Side-chain chemistry of a nanobody against steroid delta-isomerase

The site on this bacterial steroid delta-isomerase posed a mixed chemical problem. Greasy side chains on its strands and prolines in its loops lay close to acidic and basic groups, so a binder had to cover nonpolar surface without stranding the charges beside it. All the complexes described here were modelled, and the binding outcomes are predictions drawn from them, not measurements.

Target sequence: MSYWDADAEYYAHPNDLLAKGADAIRQRHIARFQEPDLFGQLERRDVLGGFVIDHELVTRNFPGGKAQVKVVAIYELRHGKIARAWFIVGAPTPVE

Starting nanobody: EVQLVESGGGLVQPGGSLRLSCAASGFTFDNYVYAWFRQAPGKEREGVSGILPSLGRTYYADSVKGRFTISSDNAKNTVYLQMNSLRPEDTAVYYCARAFLLSLRDLGPSYWDYWGKGTLVTVSS

A model of the two together, with the target as the first chain:
């Protein structure tokens, strides 16, 4: 069973809606895991009043080569499922 | 409102040049990677060039390397495609697209989350 609510919303922070519905969100994650050398490290997780806040370092391919991106993912939980998510991305930095 | 507005298309003779612009608005420009795609009549849409504006890193399809240059003016939220040494096979509708920094793997169309309406480039005598 999906951990996304059926009507979940996936945002680039603050309000750029990128996907709606568990199926659309799942497809984004499947495609990302098929990427060669994609790598994400969870560096910190906080739980705060119905929210989960993850700090990640993501290494992935971009036009012109690999780069790392610091990410803060904010998940709003309702009834044990993710109702909304916001992703804050830092400026990419090259990987040598 | 999210917008990508292409401009600069037109009719040009073989060997000529055009500069396409893609003006972005309604979202945080720096959160995205940008690409140009094109679709010729009767053909599938294909990737042409991509740019990561924060690092200035670029990608080009083999068919356009050495002739096309992608660039960005980050202060103006605009992506450009300078097209030189144009050939009849470059005739197509050119589309600007964006992908969130966490979404992009390839220039394949299934990863791009917003598309402009396109601008027509015709290369003909």
């Amino acid at each position: 069973m999906s951990y996304w609510d059926a009507d979940a919303e996936y945002y680039a922070h603050p309000n750029d809606l990128l996907a709606k519905g568990a199926d659309a969100i799942r497809q984004r994650h499947i495609a990302r895991f098929q990427e060669p050398d994609l790598f994400g490290q969870l560096e910190r997780r906080d739980v705060l009043g119905g929210f989960v806040i993850d700090h990640e370092l993501v290494t992935r391919n971009f036009p012109g080569g690999k780069a790392q991106v610091k990410v803060v993912a904010i998940y709003e939980l309702r009834h044990g499922k993710i109702a909304r998510a916001w992703f804050i991305v830092g400026a990419p930095t090259p990987v040598e | 409102e999210v917008q990508l507005v292409e401009s600069g298309g037109g009719l040009v003779q073989p060997g000529g040049s055009l500069r396409l612009s893609c003006a972005a608005s309604g979202f945080t420009f720096d959160n995205y990677v940008y690409a140009w795609f094109r679709q010729a009549p009767g053909k599938e849409r294909e990737g042409v060039s991509g740019i990561l504006p924060s690092l200035g890193r670029t990608y080009y399809a083999d068919s356009v390397k050495g002739r096309f240059t992608i660039s960005s003016d980050n202060a103006k939220n605009t992506v450009y495609l300078q097209m030189n040494s144009l050939r009849p096979e470059d005739t197509a509708v050119y589309y600007c697209a964006r992908a969130f920094l966490l979404s992009l793997r390839d220039l394949g169309p299934s990863y791009w989350d917003y598309w402009g309406k396109g601008t027509l480039v015709t290369v003909s005598s």

Residues are numbered sequentially along each chain, not by an antibody scheme. Each variant was made from, and compared with, the best design so far, called the reference.

The first substitution, Y59K, replaced a CDR2 tyrosine that rested on the target's Pro63. By the model, the variant was more likely to bind, and it became the reference. Lys59 kept that contact, suggesting that an aliphatic stem could serve in place of a ring, though this did not explain the gain.

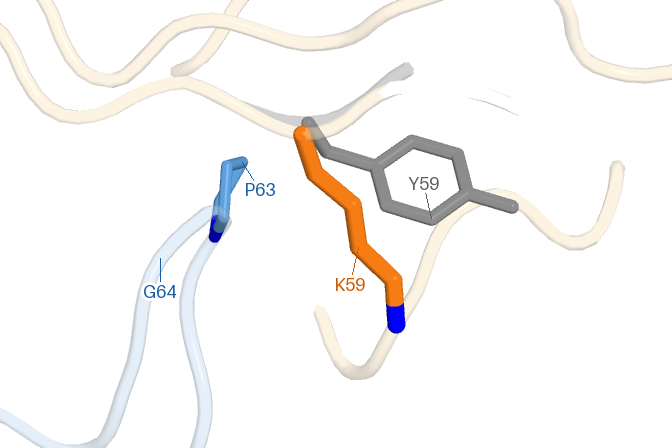
Y59K beside the target's Pro63 and Gly64, with the old side chain gray, the new one orange and target residues blue. The close-ups each come from a single predicted structure, whose polar contacts are dashed; some don't hold up in repeat predictions, and the text doesn't count them.

F27S and L52K came together. In CDR1, Phe27 only grazed the target's Asp16, while Leu52 in CDR2 lay against its Phe62 and Pro92. The pair was predicted to be far less likely to bind and was dropped. No reliable pose emerged. A charge on that nonpolar patch may have been costly, but so may the loss of a ring supporting CDR1.

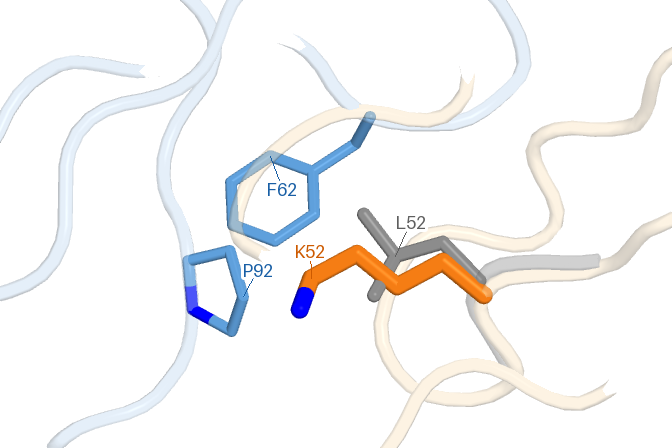
L52K, laid onto the earlier pose, with the target's Phe62 and Pro92.

R57Y changed a CDR2 arginine that lay along the target's Gly64 and Pro94 and hydrogen-bonded to its Lys66 backbone. The model made binding far less likely and could not place the nanobody with confidence. A rigid ring presumably could not follow the loop as arginine had, and Arg57 stayed.

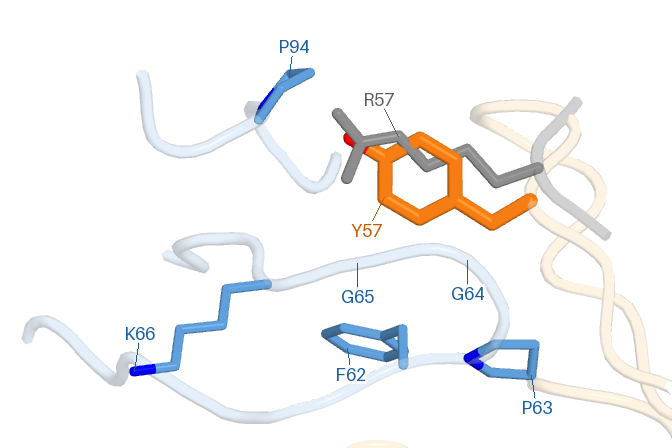
R57Y near the target's Gly64, Lys66 and Pro94.

R57K altered the same arginine, together with F100M in CDR3, where Phe100 covered the target's Ala12, Leu18, Phe87 and Val89. This variant was also far less likely to bind, by the model, and was discarded without a dependable pose. Charge at one position and greasiness at the other had been conserved, so shape probably mattered at one or both.

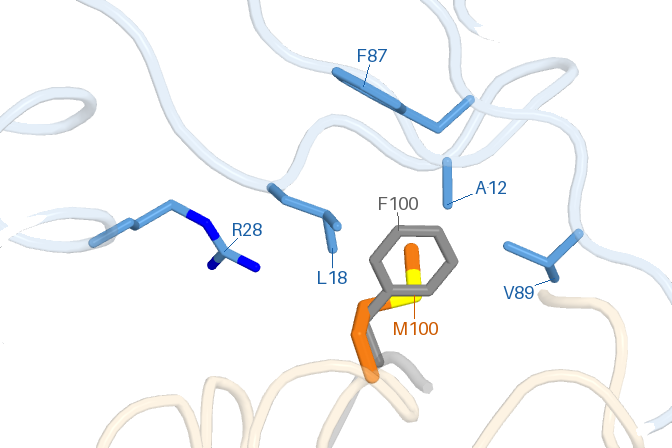
F100M, laid onto the earlier pose, among the target's Ala12, Leu18, Phe87 and Val89.

L55A shortened a CDR2 leucine that touched the target's Pro92 and Pro94. Predicted binding became far less likely, and the leucine was retained. The model found no convincing arrangement, perhaps because a methyl group could not span the prolines.

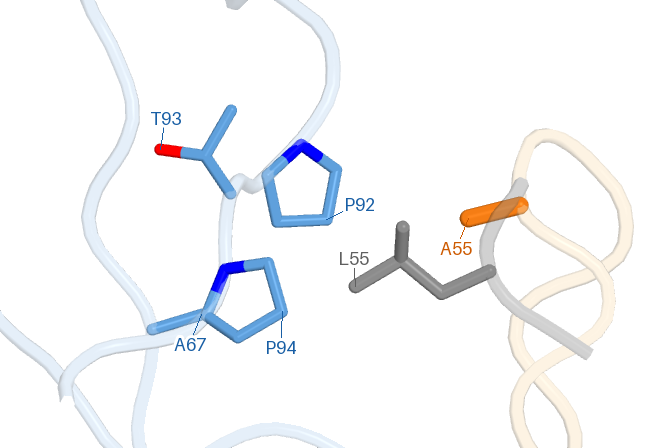
L55A opposite the target's Pro92 and Pro94.

L104G and R105Y changed neighbours in CDR3. Leu104 brushed the target's Arg60, and Arg105 lightly touched its Glu35, Arg60 and Asn61. The variant was more likely to bind, by the model, and took over as reference. Tyr105 settled on the target's Phe62 and Pro63 and made a backbone-to-backbone hydrogen bond with Asn61, while the binder's Ser103 lost its backbone bond to Arg60. Glycine may have let the loop bend to seat the ring, although the substitutions were not separated.

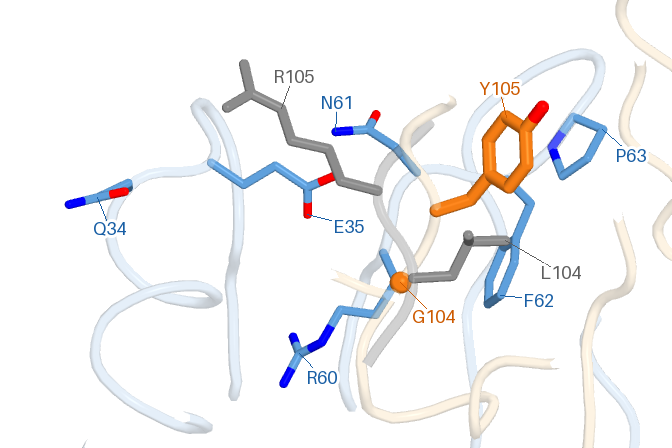
R105Y and L104G near the target's Glu35, Arg60, Asn61, Phe62 and Pro63.

G104L restored the leucine where glycine skimmed the target's Glu35 and Arg60 through Phe62. With it came Y111D, replacing a CDR3 tyrosine that lay on the target's Ala31 and bonded to its backbone. The model judged this variant less likely to bind, and it was set aside. Leu104 reached Ala31 and Ser103 regained its bond, but Asp111 held no steady contact. The binder also lost Tyr105's bond to Asn61 and Arg98's salt bridge to Asp16, suggesting a rearranged loop for which either substitution could have been responsible.

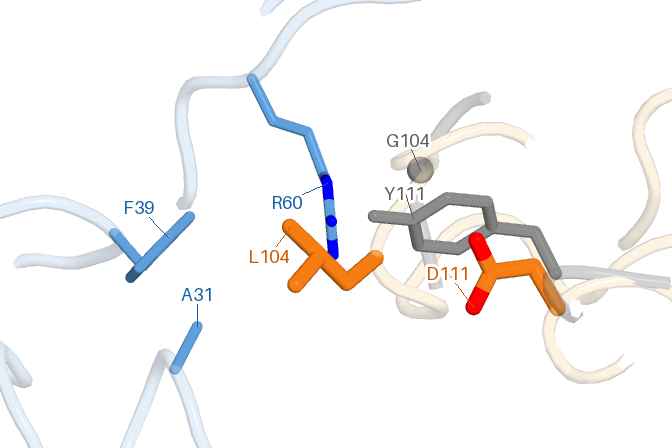
G104L and Y111D, with the old binder laid onto the new pose, near the target's Ala31, Phe39 and Arg60.

D106R reversed the charge of a CDR3 residue with no steady target contact. Binding became more likely in the model, making this the reference. Arg106 formed a salt bridge with the target's Glu35 and bonded to its Ala31 backbone, and the binder's Tyr111 switched its hydrogen bond from Ala31 to Gln34. Pairing with the acid probably outweighed losses elsewhere, including the backbone bond from the binder's Thr58 to Gly64.

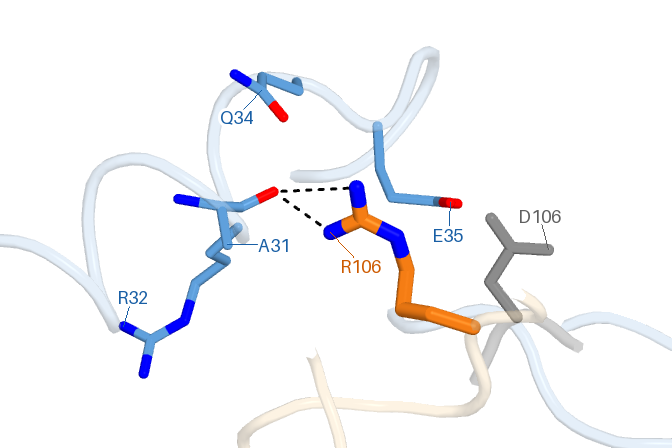
D106R with the target's Ala31, Arg32, Gln34 and Glu35.

A99L enlarged another CDR3 residue that had no lasting contact with the target. The variant was about as likely to bind, by the model, and the reference stood. Leu99 likewise found no partner, and the loss of the binder's Val33 contact with Phe62 and Tyr111 bond to Gln34 apparently cost little.

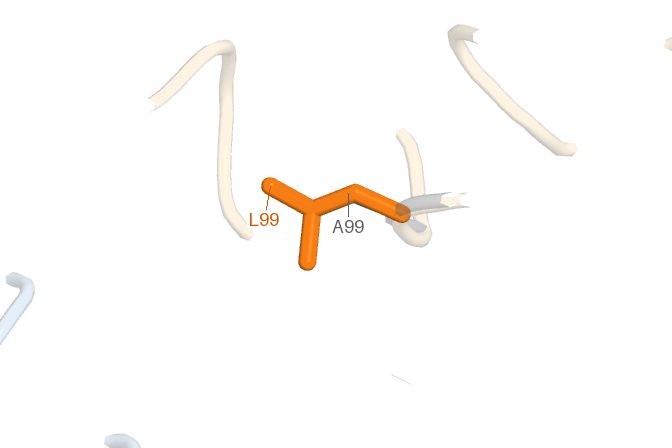
A99L, with no target residue close enough to be drawn.

N31G removed a CDR1 side chain that leaned on the target's Val89. The model rated the result less likely to bind, so Asn31 remained. Glycine scarcely reached the valine, and it may also have loosened the loop.

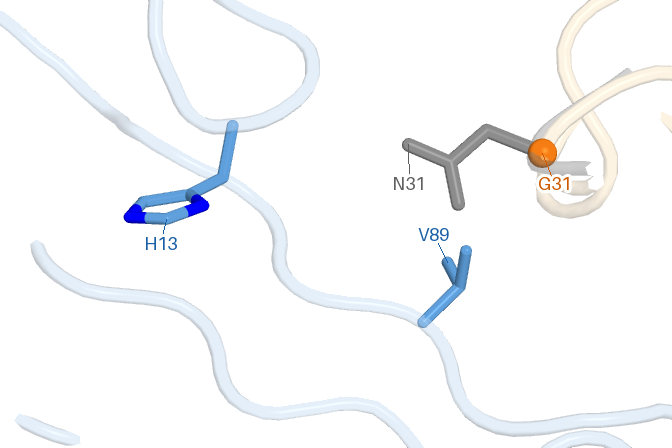
N31G beside the target's His13 and Val89.

G50F, R57I, F100V and Y111V were combined. The binder's Gly50 had just reached Pro63, Arg57 lay on Gly64 and Pro94, Phe100 covered the patch around Phe87, and Tyr111 touched Ala31 and Gln34. Far less likely to bind by the model, the variant was abandoned. It had no trustworthy pose, and with several contacting side chains reshaped at once, no single cause could be assigned.

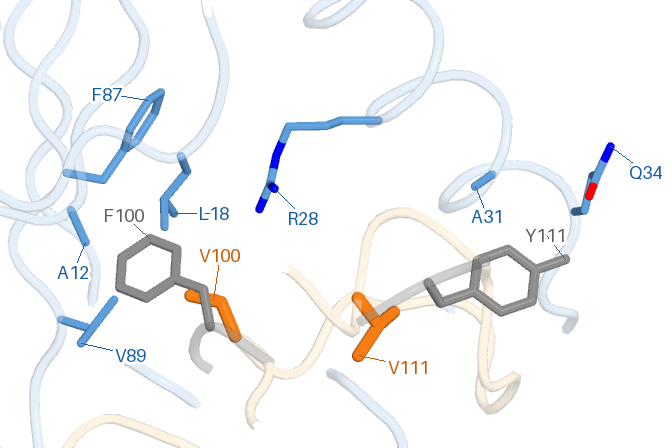
F100V and Y111V, laid onto the earlier pose, near the target's Leu18, Ala31, Gln34, Phe87 and Val89.

D113W replaced a CDR3 aspartate that touched the target's Leu18 and formed a salt bridge with its Arg28. The prediction was that binding was far less likely, and Asp113 was kept. Tryptophan made no steady contact, the pose shifted, and the binder's Arg106 lost its Ala31 bond and Glu35 packing. A small acid seemed to suit this spot much better than a bulky neutral ring.

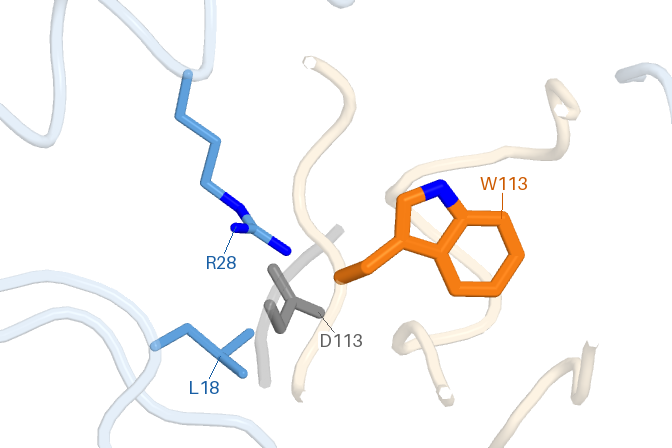
D113W near the target's Leu18 and Arg28.

The next variant joined D30S and Y32F in CDR1 with A99L and G108R in CDR3. Of the old residues, only Tyr32 had a steady contact, a hydrogen bond to the target's Asp16. By the model it was more likely to bind, and the whole set passed into the reference. Phe32 now lay on the target's Leu18, while the other new residues made no stable contact. Nonpolar packing may have helped, but so might the more positive net charge, and Y32F was never tested alone.

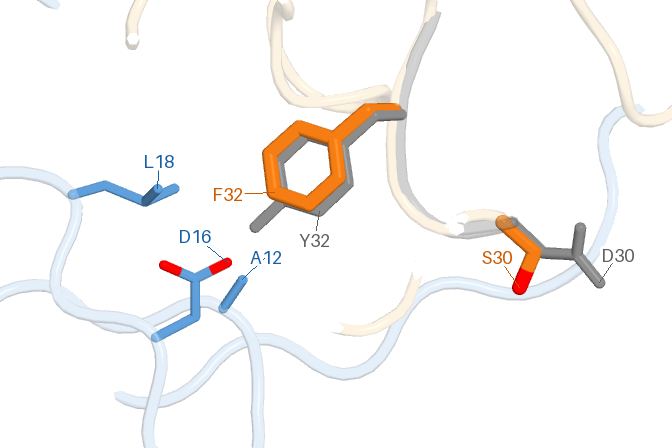
Y32F and D30S near the target's Ala12, Asp16 and Leu18.

S54N changed a CDR2 serine that was in glancing contact with the target's Pro92. The modelled likelihood of binding stayed about the same, and the substitution was not adopted. Asn54 pressed more fully on the proline, but a polar amide there apparently added little.

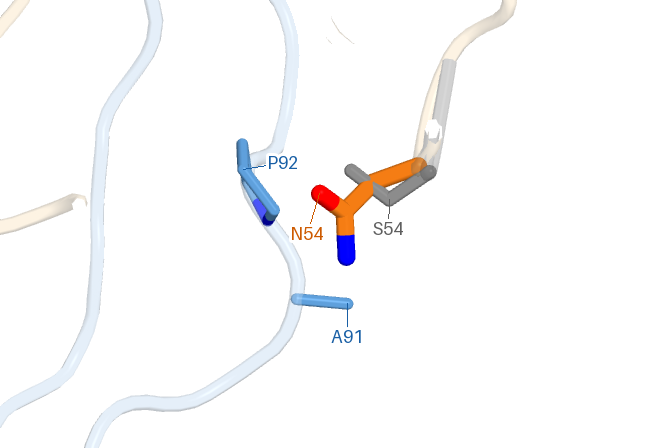
S54N beside the target's Ala91 and Pro92.

F100L and L101F swapped adjacent CDR3 residues: Phe100, on the target's Ala12, Leu18, Phe87 and Val89, and Leu101, on its Phe62 and Pro92. The swap was far less likely to bind, by the model, and was rejected. Phe101 took over the old ring's patch, while Leu100 moved to the target's Arg28. The binder's Asn31 and Phe32 lost their packing, so refilling the patch from the neighbouring position seemingly disturbed the surrounding fit.

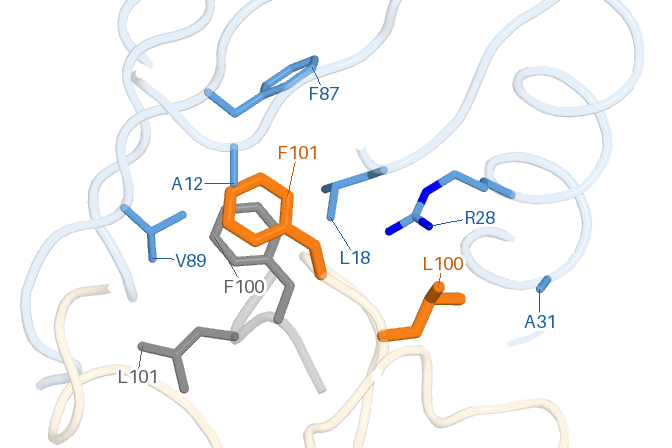
L101F and F100L, with the old binder laid onto the new pose, near the target's Ala12, Leu18, Arg28, Phe87 and Val89.

Y105L replaced the CDR3 ring that lay on the target's Phe62 and Pro63 and whose backbone bonded to Asn61. The model found this variant less likely to bind, and the tyrosine stayed. Leu105 kept only the Pro63 contact. Although other binder residues gained packing, the ring appeared better at covering the loop and holding the backbone in place.

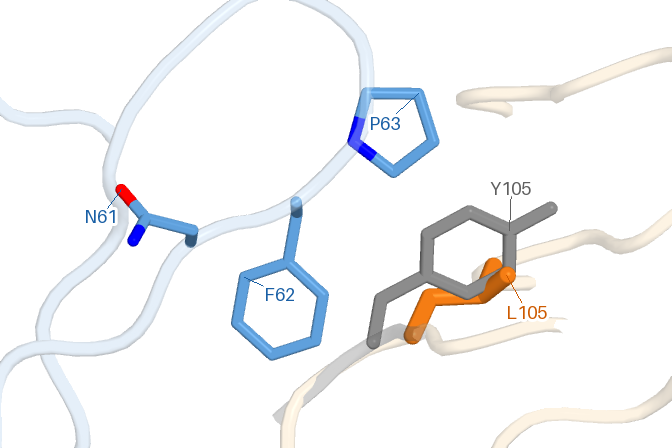
Y105L with the target's Asn61, Phe62 and Pro63.

The best design overall carried D30S, Y32F, Y59K, A99L, L104G, R105Y, D106R and G108R. By the model, it was far more likely to bind than the starting nanobody, and its interface was predicted with confidence.

Final nanobody: EVQLVESGGGLVQPGGSLRLSCAASGFTFSNFVYAWFRQAPGKEREGVSGILPSLGRTKYADSVKGRFTISSDNAKNTVYLQMNSLRPEDTAVYYCARLFLLSGYRLRPSYWDYWGKGTLVTVSS

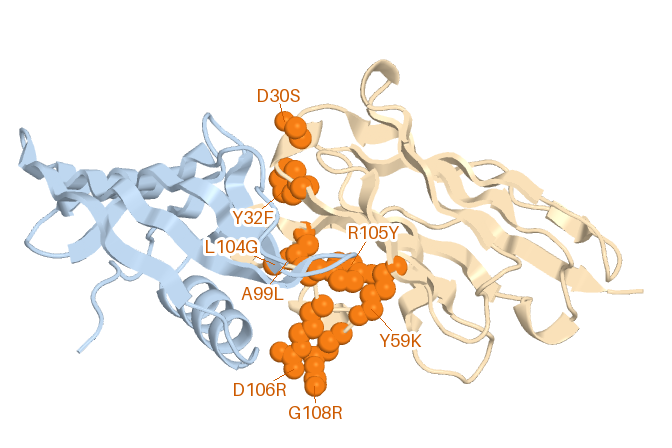
The final complex, with the target pale blue, the binder pale orange and side chains that differ from the start as orange spheres.

The predictions favored a closely fitted nonpolar centre. The binder's Phe100 covered the target's Ala12, Leu18, Phe87 and Val89, flanked by Asn31 and Phe32, while Leu52, Leu55, Leu101 and Leu102 covered the surface from Phe87 to Phe62 and the prolines at 92 and 94. Along the target's loop from Asn61 to Gly64, the model preferred tyrosine at binder position 105, adopted alongside Gly104, with arginine at 57 and lysine at 59. Around this centre it favored complementary charges, with the binder's Arg106 facing Glu35, Asp113 facing Arg28 and Arg98 facing Asp16.

The predictions argued against trimming the binder's Leu55 or Asn31, exchanging Tyr105 for leucine, or putting tyrosine at 57 or tryptophan at 113. Every variant that altered Phe100, Leu52 or Tyr111 also fared worse, although each carried other substitutions, so the case for preserving those residues was less direct.